# Minibinder design review: bifunctional enoyl-CoA hydratase/phosphate acetyltransferase

The target was the bifunctional enoyl-CoA hydratase/phosphate acetyltransferase from Burkholderiales.

Target sequence: MLQQGIARPLLVGGRELLMKGSLHTDELMAAVVNKQDGLRTDTRISHAFVFDLPRYDKLLALADCVVNIAPDLRTKRDILGNALTFLQRLGVAQPHVGVVAAVEAVNPSIPATMDAQALVEHARDGHWPGAVVEGPFGFDNAFSAEAARIKGMDSRVAGHADLLLMPDLNAGNMLYKSFVYVGGGDCAGLVLGARVPIVLTSRADSQQARIASVALAVLTAAN

Starting binder: FKDVEELFKELEDALEEGDDDDIEEILEAFEEAFDKNARERGSRFFDIVRRAFAELEEELRRR

Predicted structure:
């Protein structure tokens, strides 16, 4: 990326981050995994959006709406781990996570619900200290404590999530765009799991979203 | 104020030089880039941006 001149390094108060311009996501991912640039870590690269939604009483993160197309369970563990590290660096000491699927019951015919069960078990085994992971959730039950209560769900996460973990790119991409275009939400986002946070910029992004994304990168960058 | 990358680079330079007037101008530019009423509405992204700048300022003072 740096050798190709398609990303601009930014060092702010000893914090390193990358800004990426009008490059397609798959081109970015190919450049990040290039061993000459050395940006890879032991975890898979992922993306998180953060939303300020008119009808939600705190910031809500979505992962992954951009990078991972059809993640298997191992990839979902990395997506979730990257997002939890990001949220904890932002100051969310006990991130509440809703693992989203089409339904709220574990059903082998819907693989995302099986993944949710496995992720909840992984959290119970202590692999993500501080995190509260529950699932599967339908979106309504994850987003609304009232919707969850009507269905008789006993949940610490419903209506209080800091993060919704998406089952795949199609669901994530459709949801984030619905938040923007229908829900009137403001968003910012980062590529996670590389050695430095990466801000994606696009001609379609508002200046407010770009500024917020860089601010997120500053707050979460390792020195 | 079109290029966010340039604004953050200017902030980096102003913080390293300790030029308080430039820092204030850059902070005003960031506030203008958000909706003028964002602070009054309690926009959470406005608070995120202000927090990021406060951390950068404190980090440079420790040097």
């Amino acid at each position: 990326m740096l050798q190709q001149g398609i990303a601009r390094p930014l060092l702010v108060g000893g914090r390193e981050l990358l800004m990426k311009g009008s490059l397609h996501t798959d081109e970015l991912m190919a450049a990040v995994v290039n061993k000459q640039d050395g940006l890879r870590t032991d975890t898979r690269i992922s993306h998180a959006f953060v939303f300020d939604l008119p009808r939600y009483d705190k910031l809500l993160a979505l992962a992954d709406c951009v990078v991972n197309i059809a993640p298997d369970l191992r990839t979902k563990r990395d997506i979730l781990g990257n997002a939890l590290t990001f949220l904890q660096r932002l100051g969310v000491a006990q991130p509440h996570v809703g693992v989203v699927a089409a339904v709220e019951a574990v059903n082998p015919s819907i693989p995302a619900t099986m993944d949710a069960q496995a992720l909840v078990e992984h959290a119970r085994d202590g692999h993500w200290p501080g995190a509260v992971v529950e699932g599967p959730f339908g979106f309504d039950n994850a987003f609304s404590a009232e919707a969850a209560r009507i269905k008789g769900m006993d949940s610490r996460v419903a209506g209080h999530a800091d993060l919704l973990l998406m089952p795949d790119l199609n669901a994530g991409n459709m949801l984030y765009k619905s938040f923007v275009y229908v829900g009137g939400g403001d968003c910012a986002g980062l590529v996670l799991g590389a050695r430095v946070p990466i801000v994606l910029t696009s001609r379609a992004d508002s200046q407010q979203a770009r500024i917020a994304s860089v601010a997120l990168a500053v707050l979460t960058a390792a020195n | 104020f079109k290029d966010v990358e340039e604004l953050f680079k200017e902030l980096e330079d102003a913080l390293e030089e300790g030029d308080d007037d430039d820092i204030e101008e850059i902070l005003e530019a960031f506030e203008e880039a958000f909706d003028k009423n964002a602070r009054e509405r309690g926009s959470r992204f406005f608070d995120i941006v202000r927090r990021a700048f406060a951390e950068l300022e404190e980090e440079l003072r420790r040097r």

All structures and binding changes were computed predictions, and none was checked by measurement.

Step 1. F34N+R51F was predicted to bind more weakly than the starting design, which remained the reference, meaning the best design so far. The binder's loop residue F34 had rested against target Q208 and I211, while its R51, on helix 4, had touched target L219 and hydrogen-bonded to the L90 backbone. Asparagine offers less nonpolar surface, and a phenylalanine side chain cannot make that bond. The variant could not be placed reliably, so either loss was only a possible cause.

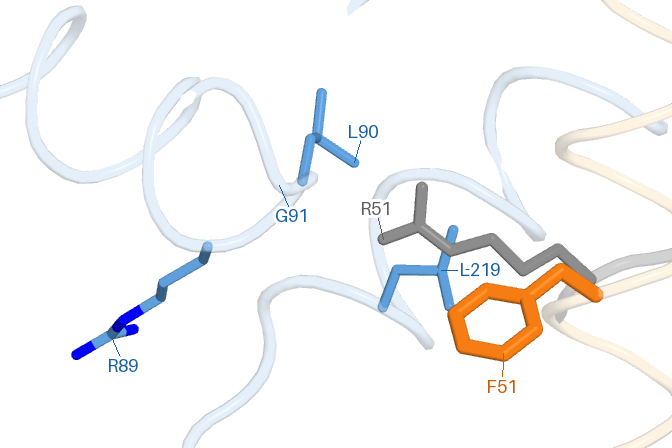
R51F near target R89, L90 and L219, with the old side chain in gray, the new one in orange and target residues in blue. Only one of the repeated predictions is pictured each time, with dashes for its possible hydrogen bonds; the text goes by what most predictions agree on, which may be fewer bonds.

Step 2. With F34A+I48G, predicted affinity decreased sharply, and the pair was dropped. Binder I48, on helix 4, had sat among target L59, A215, L216 and L219. No dependable complex emerged, but glycine would leave that hydrophobic patch uncovered and could loosen the helix, while alanine would remove the binder's ring from target Q208 and I211.

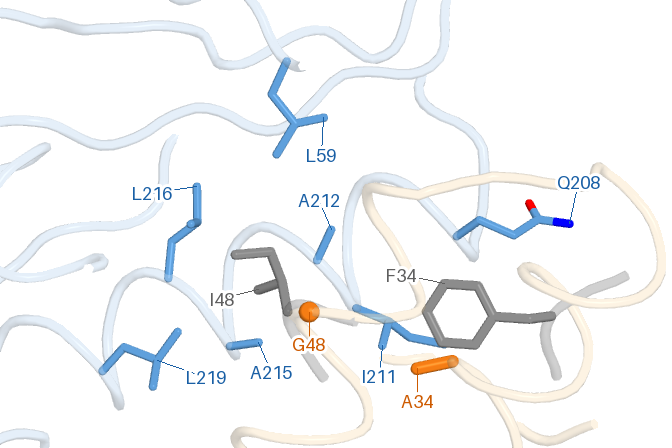
I48G and F34A with target L59, Q208, I211, A215, L216 and L219.

Step 3. A33Q+R63E left predicted binding about the same and was not carried forward. On binder helix 2, A33 had only grazed the target, whereas the longer glutamine lay against target Q207 and I211. At the binder's C-terminus, glutamate gave up the hydrogen bond from R63 to the backbone of target G13. The gain and loss may have cancelled, or neither contact may have mattered much.

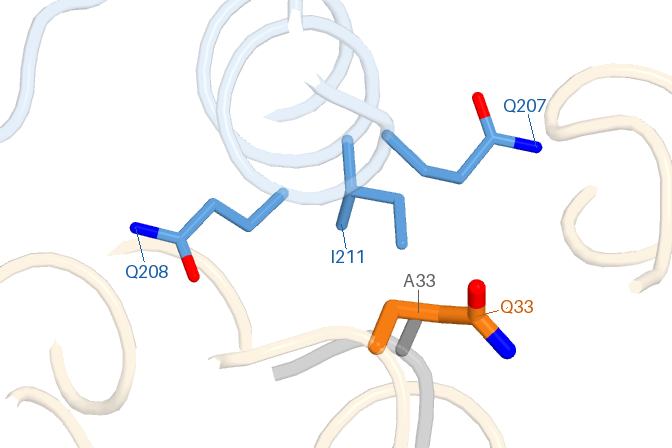
A33Q beside target Q207, Q208 and I211.

Step 4. E12M+L56K was predicted to impair binding, so the reference stood. Binder E12 had been at the fringe of the interface, but L56 had made hydrophobic contact with target V12 and V218. A charged lysine would plausibly suit those valines poorly, although the variant's position was uncertain and the methionine's part could not be separated.

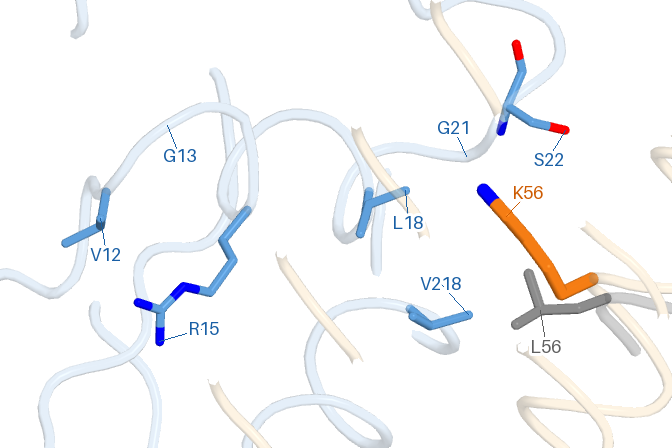
L56K with target V12, G13, R15 and V218.

Step 5. For E5D+E59R, predicted affinity was essentially unchanged, and the reference was retained. Binder E5 had formed a salt bridge with target R8 and touched M19; the shorter aspartate paired with target R203 and R210 instead. Reversing the charge at binder position 59 removed its salt bridge to target R15, and binder E55 lost its own bridge to that arginine. The new ion pairs may have offset those lost.

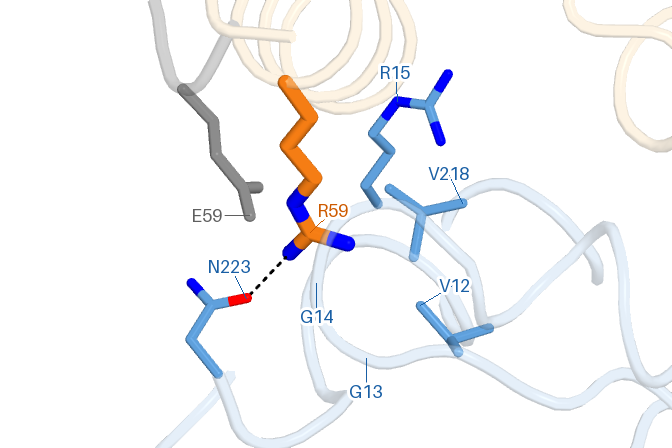
E59R near target V12, R15, V218 and N223.

Step 6. The E5W+R51Y variant was less likely to bind, by the model, and was set aside. The tryptophan spread over target R8, P9, L10 and M19 but could not keep the salt bridge to R8. The tyrosine stayed against target L219 without bonding to the L90 backbone. Elsewhere, binder F8 left target L10 and binder V49 left target A215. The added aromatic surface apparently did not repay these losses.

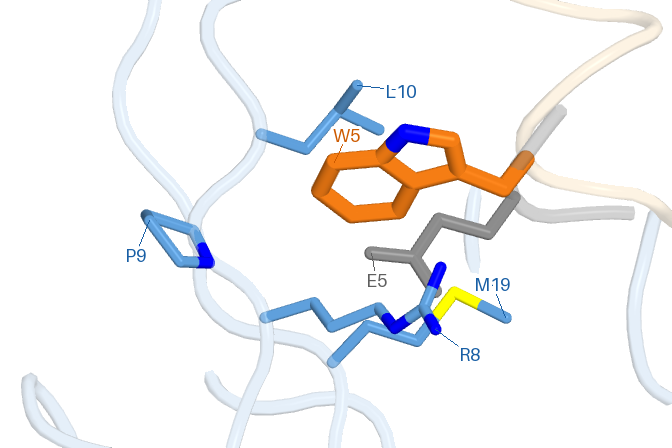
E5W with target R8, P9, L10 and M19.

Step 7. F1H+L56I was predicted to improve binding and became the reference. Binder F1 had scarcely reached target Q207, and histidine made no lasting contact. Isoleucine kept the leucine's partners, target V12 and V218, preserving a hydrophobic match. Other contacts shifted: binder F8 moved from target L10 to A215, binder E5 picked up target L10, and binder D35 gained a backbone hydrogen bond to target Q208. That bond had also appeared in steps 3 and 6 without a net benefit, so the contacts did not clearly explain the gain.

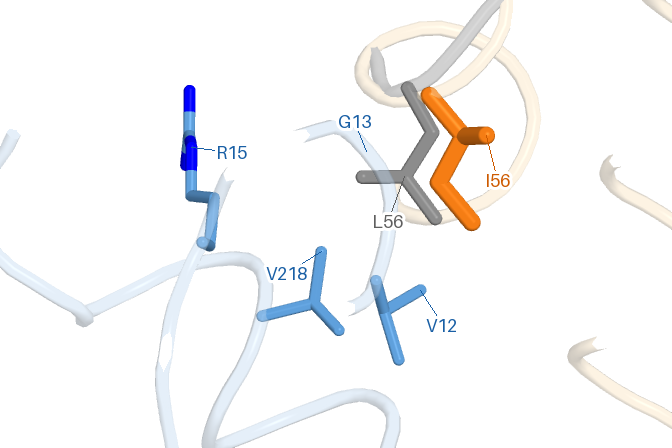
L56I beside target V12, G13, R15 and V218.

Step 8. Predicted affinity decreased with E12L+R44L, and neither replacement was kept. Binder R44 had made a salt bridge with target D52 and hydrogen bonds to the backbone of target Y56 and D57. Leucine preserved the main-chain bond to D52 and still lay against target D52, K58 and L59, but it lacked the arginine's polar interactions. Their loss seemed the likelier cause, since binder position 12 had little contact before or after.

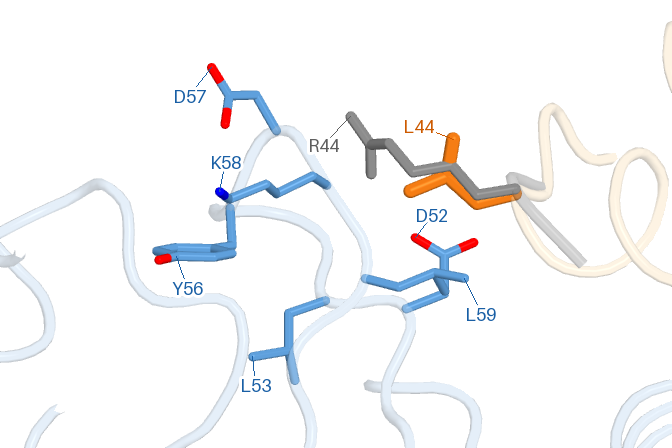
R44L with target D52, Y56, D57, K58 and L59.

Step 9. E5D+R51K was predicted to bind more weakly than the reference and was discarded. The aspartate paired with target R210, giving up the glutamate's contacts with target R8, L10 and M19. Lysine kept the positive charge and the contact with target L219, but not the bond to the L90 backbone. Binder F8 also withdrew from target I211 and A215. E5D had been tolerated in step 5, though with another partner and reference, so the blame could not be assigned to lysine alone.

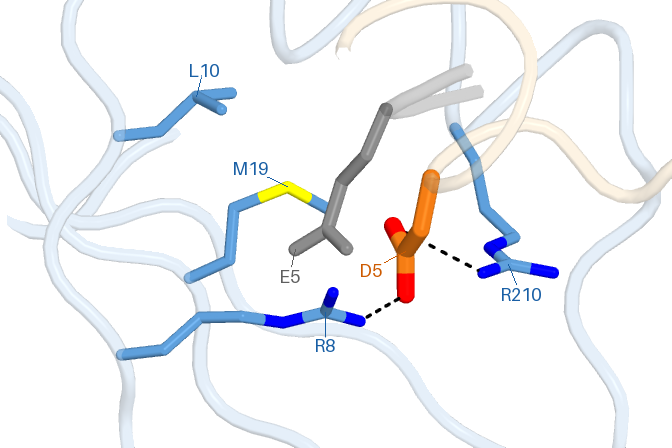
E5D near target R8, L10, M19 and R210.

Step 10. E12G+A52P made the design far less likely to bind, by the model, and the reference held. Binder A52 had fitted against target A215, V218 and L219 from within helix 4. Proline lacks the backbone hydrogen that a helix needs and probably distorted this binding segment, while glycine may have destabilized helix 1. There was no trustworthy structure of the complex to check either idea.

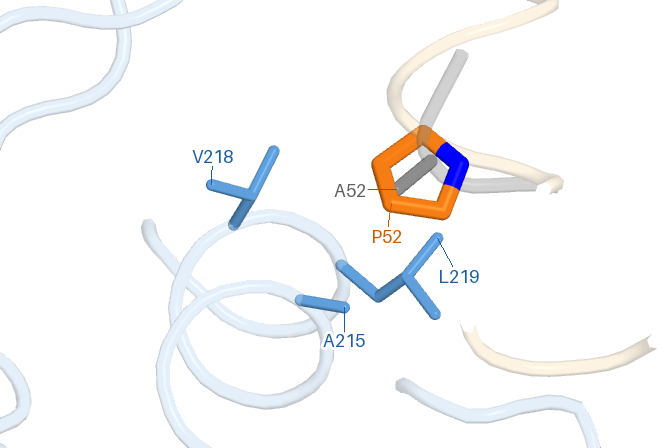
A52P with target A215, V218 and L219.

Step 11. F30W+F45H was predicted to impair binding severely and was rejected. Binder F45 had occupied a broad site formed by target V50, F51, D52, L59, D186, C187, A188 and A212, and binder F30 had leaned on target I211. The smaller, more polar histidine probably suited that largely nonpolar site poorly, and tryptophan may have crowded its neighbors. The new contacts could not be modelled with confidence.

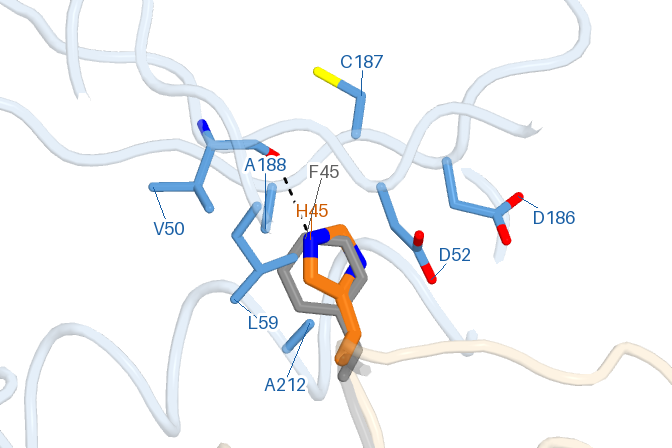
F45H among target V50, D52, L59, C187, A188 and A212.

Step 12. With K9S+R51M, predicted affinity increased, and this variant became the reference. Binder K9 had only brushed target L10, and serine had no consistent partner. Methionine kept the contact with target L219 and lost the hydrogen bond to the L90 backbone, indicating that this bond was dispensable. Binder L7 also came against target I211. A flexible, uncharged chain may suit this leucine-lined patch better than the charged or aromatic ones tried, but no replacement at binder position 51 was tested alone.

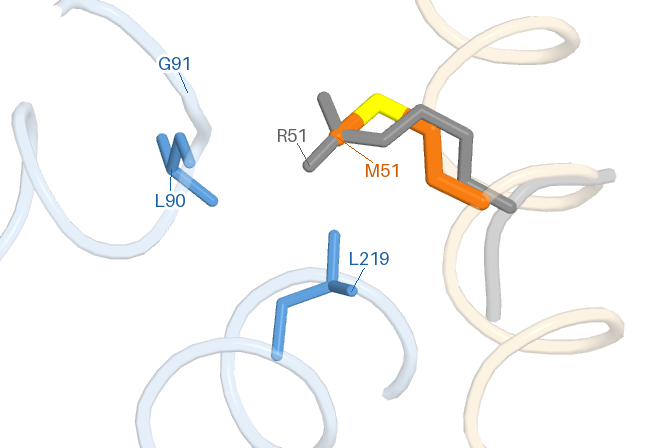
R51M beside target L90, G91 and L219.

Step 13. The F30I+F34E variant was predicted to bind much more weakly and was not adopted. In the reference, binder F30 had covered target I211 and binder F34 had lain against target Q208. Removing both rings and adding a charge probably disrupted the packing on this side, although no reliable binding arrangement was found. As in steps 1 and 2, the loss of F34 came with a second replacement, leaving its own share uncertain.

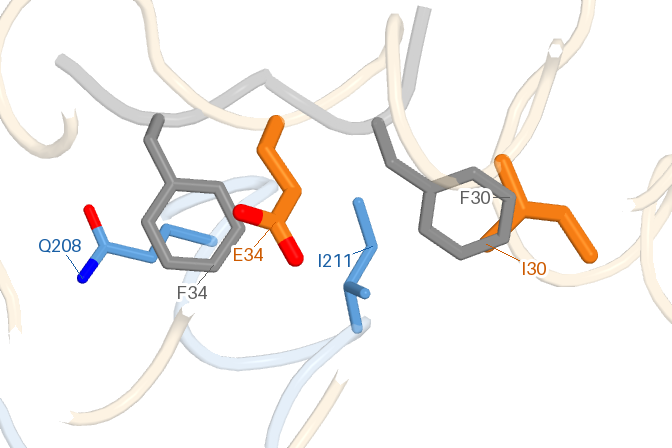
F34E and F30I with target Q208 and I211.

Step 14. A52V+E55N lowered predicted affinity, leaving the reference in place. Valine touched the same target residues as alanine had, A215, V218 and L219, but binder F8 lost target A215 and binder I56 lost target V218, as though the extra bulk held the surfaces apart. Asparagine gave up the salt bridge to target R15 and hardly reached L219. Binder E59 took over the pairing with target R15, evidently without making up the difference.

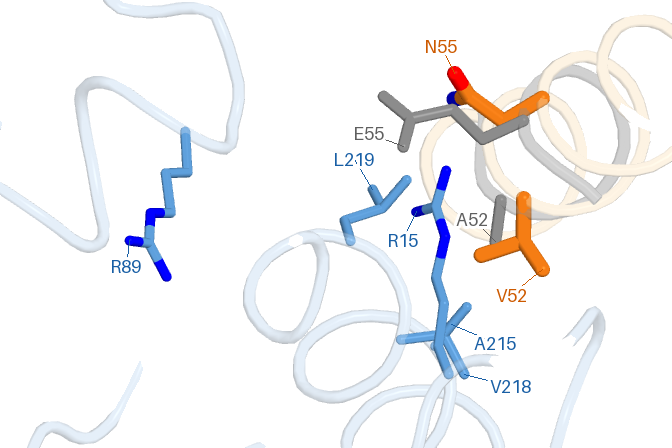
A52V and E55N near target R15, A215, V218 and L219.

Step 15. For E12D+I48H, the model predicted a large decrease in affinity, and the pair was dropped. In this reference, binder E12 had hydrogen-bonded to the backbone of target G13, which a shorter aspartate might not reach. Histidine would put a polar ring where binder I48 had met target L59, A215, L216 and L219. The variant's placement was unresolved, but the result, like that of step 2, suggested a need for a fitting hydrophobic side chain there.

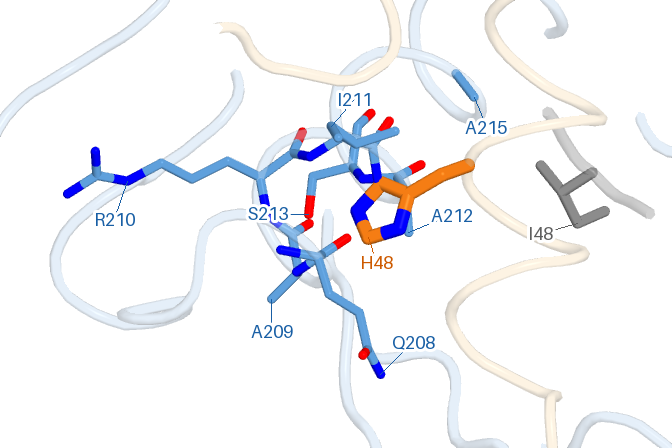
I48H, overlaid on the earlier design's pose, with target Q208, I211, A212 and A215.

Step 16. A29E+N37S was predicted to bind more tightly and became the reference. Neither binder position, 29 on helix 2 or 37 on helix 3, made a persistent contact with the target before or after replacement. The contacts therefore did not explain the result, and an effect on the binder's own fold or charge remained conjecture.

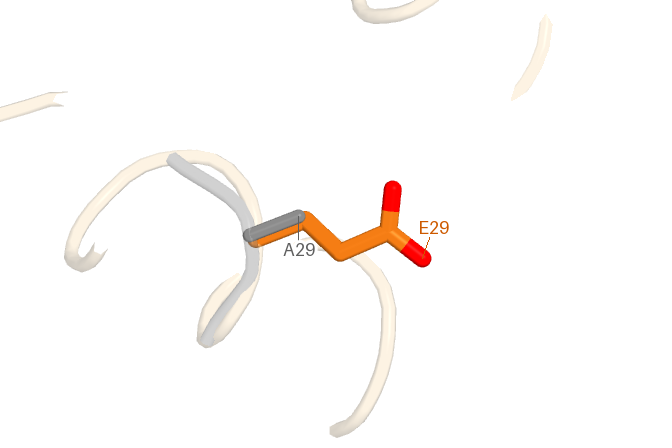
A29E on the binder, with no target residue close enough to be drawn.

The best design overall came from step 16. It carried F1H+K9S+A29E+N37S+R51M+L56I and was predicted to bind far more tightly than the start, with a confidently modelled interface.

Final binder: HKDVEELFSELEDALEEGDDDDIEEILEEFEEAFDKSARERGSRFFDIVRMAFAEIEEELRRR

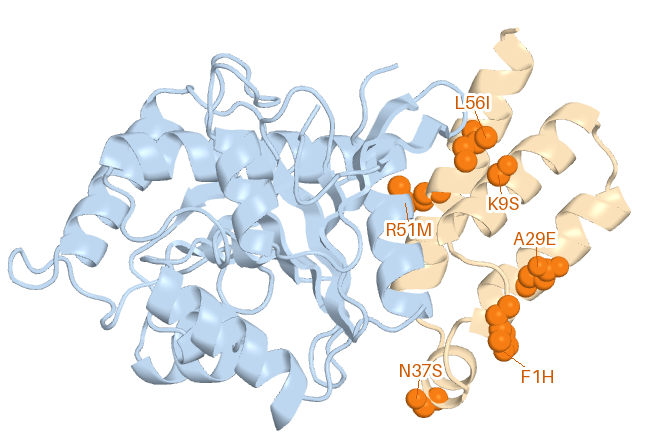
The whole final complex, with the target in pale blue, the binder in pale orange and side chains that differ from the start as orange spheres.

The predictions favored a binder that laid an intact helix 4 against the target's hydrophobic face around A212, A215, V218 and L219. On the binder, this meant an aromatic F45, an aliphatic I48 and a small A52, with methionine at 51 facing target L90 and L219 and isoleucine at 56 facing target V12 and V218. Binder V4, L7, F8 and F30 extended the nonpolar cover over target I211, and the ring of binder F34 lay against target Q208.

Around that core, the favored designs kept complementary charges: binder R44 with target D52, binder E5 with target R8, and binder E55 with target R15. In the final model, binder R41 also paired with target D52 and D186.

The predictions disfavored variants with glycine or proline in helix 4, polar or charged side chains at binder positions 34, 45, 48 and 56, aromatic rings at 5 or 51, added bulk at 52, or no charge at 44 or 55. Because every step paired two replacements, each preference for a single position remained an inference.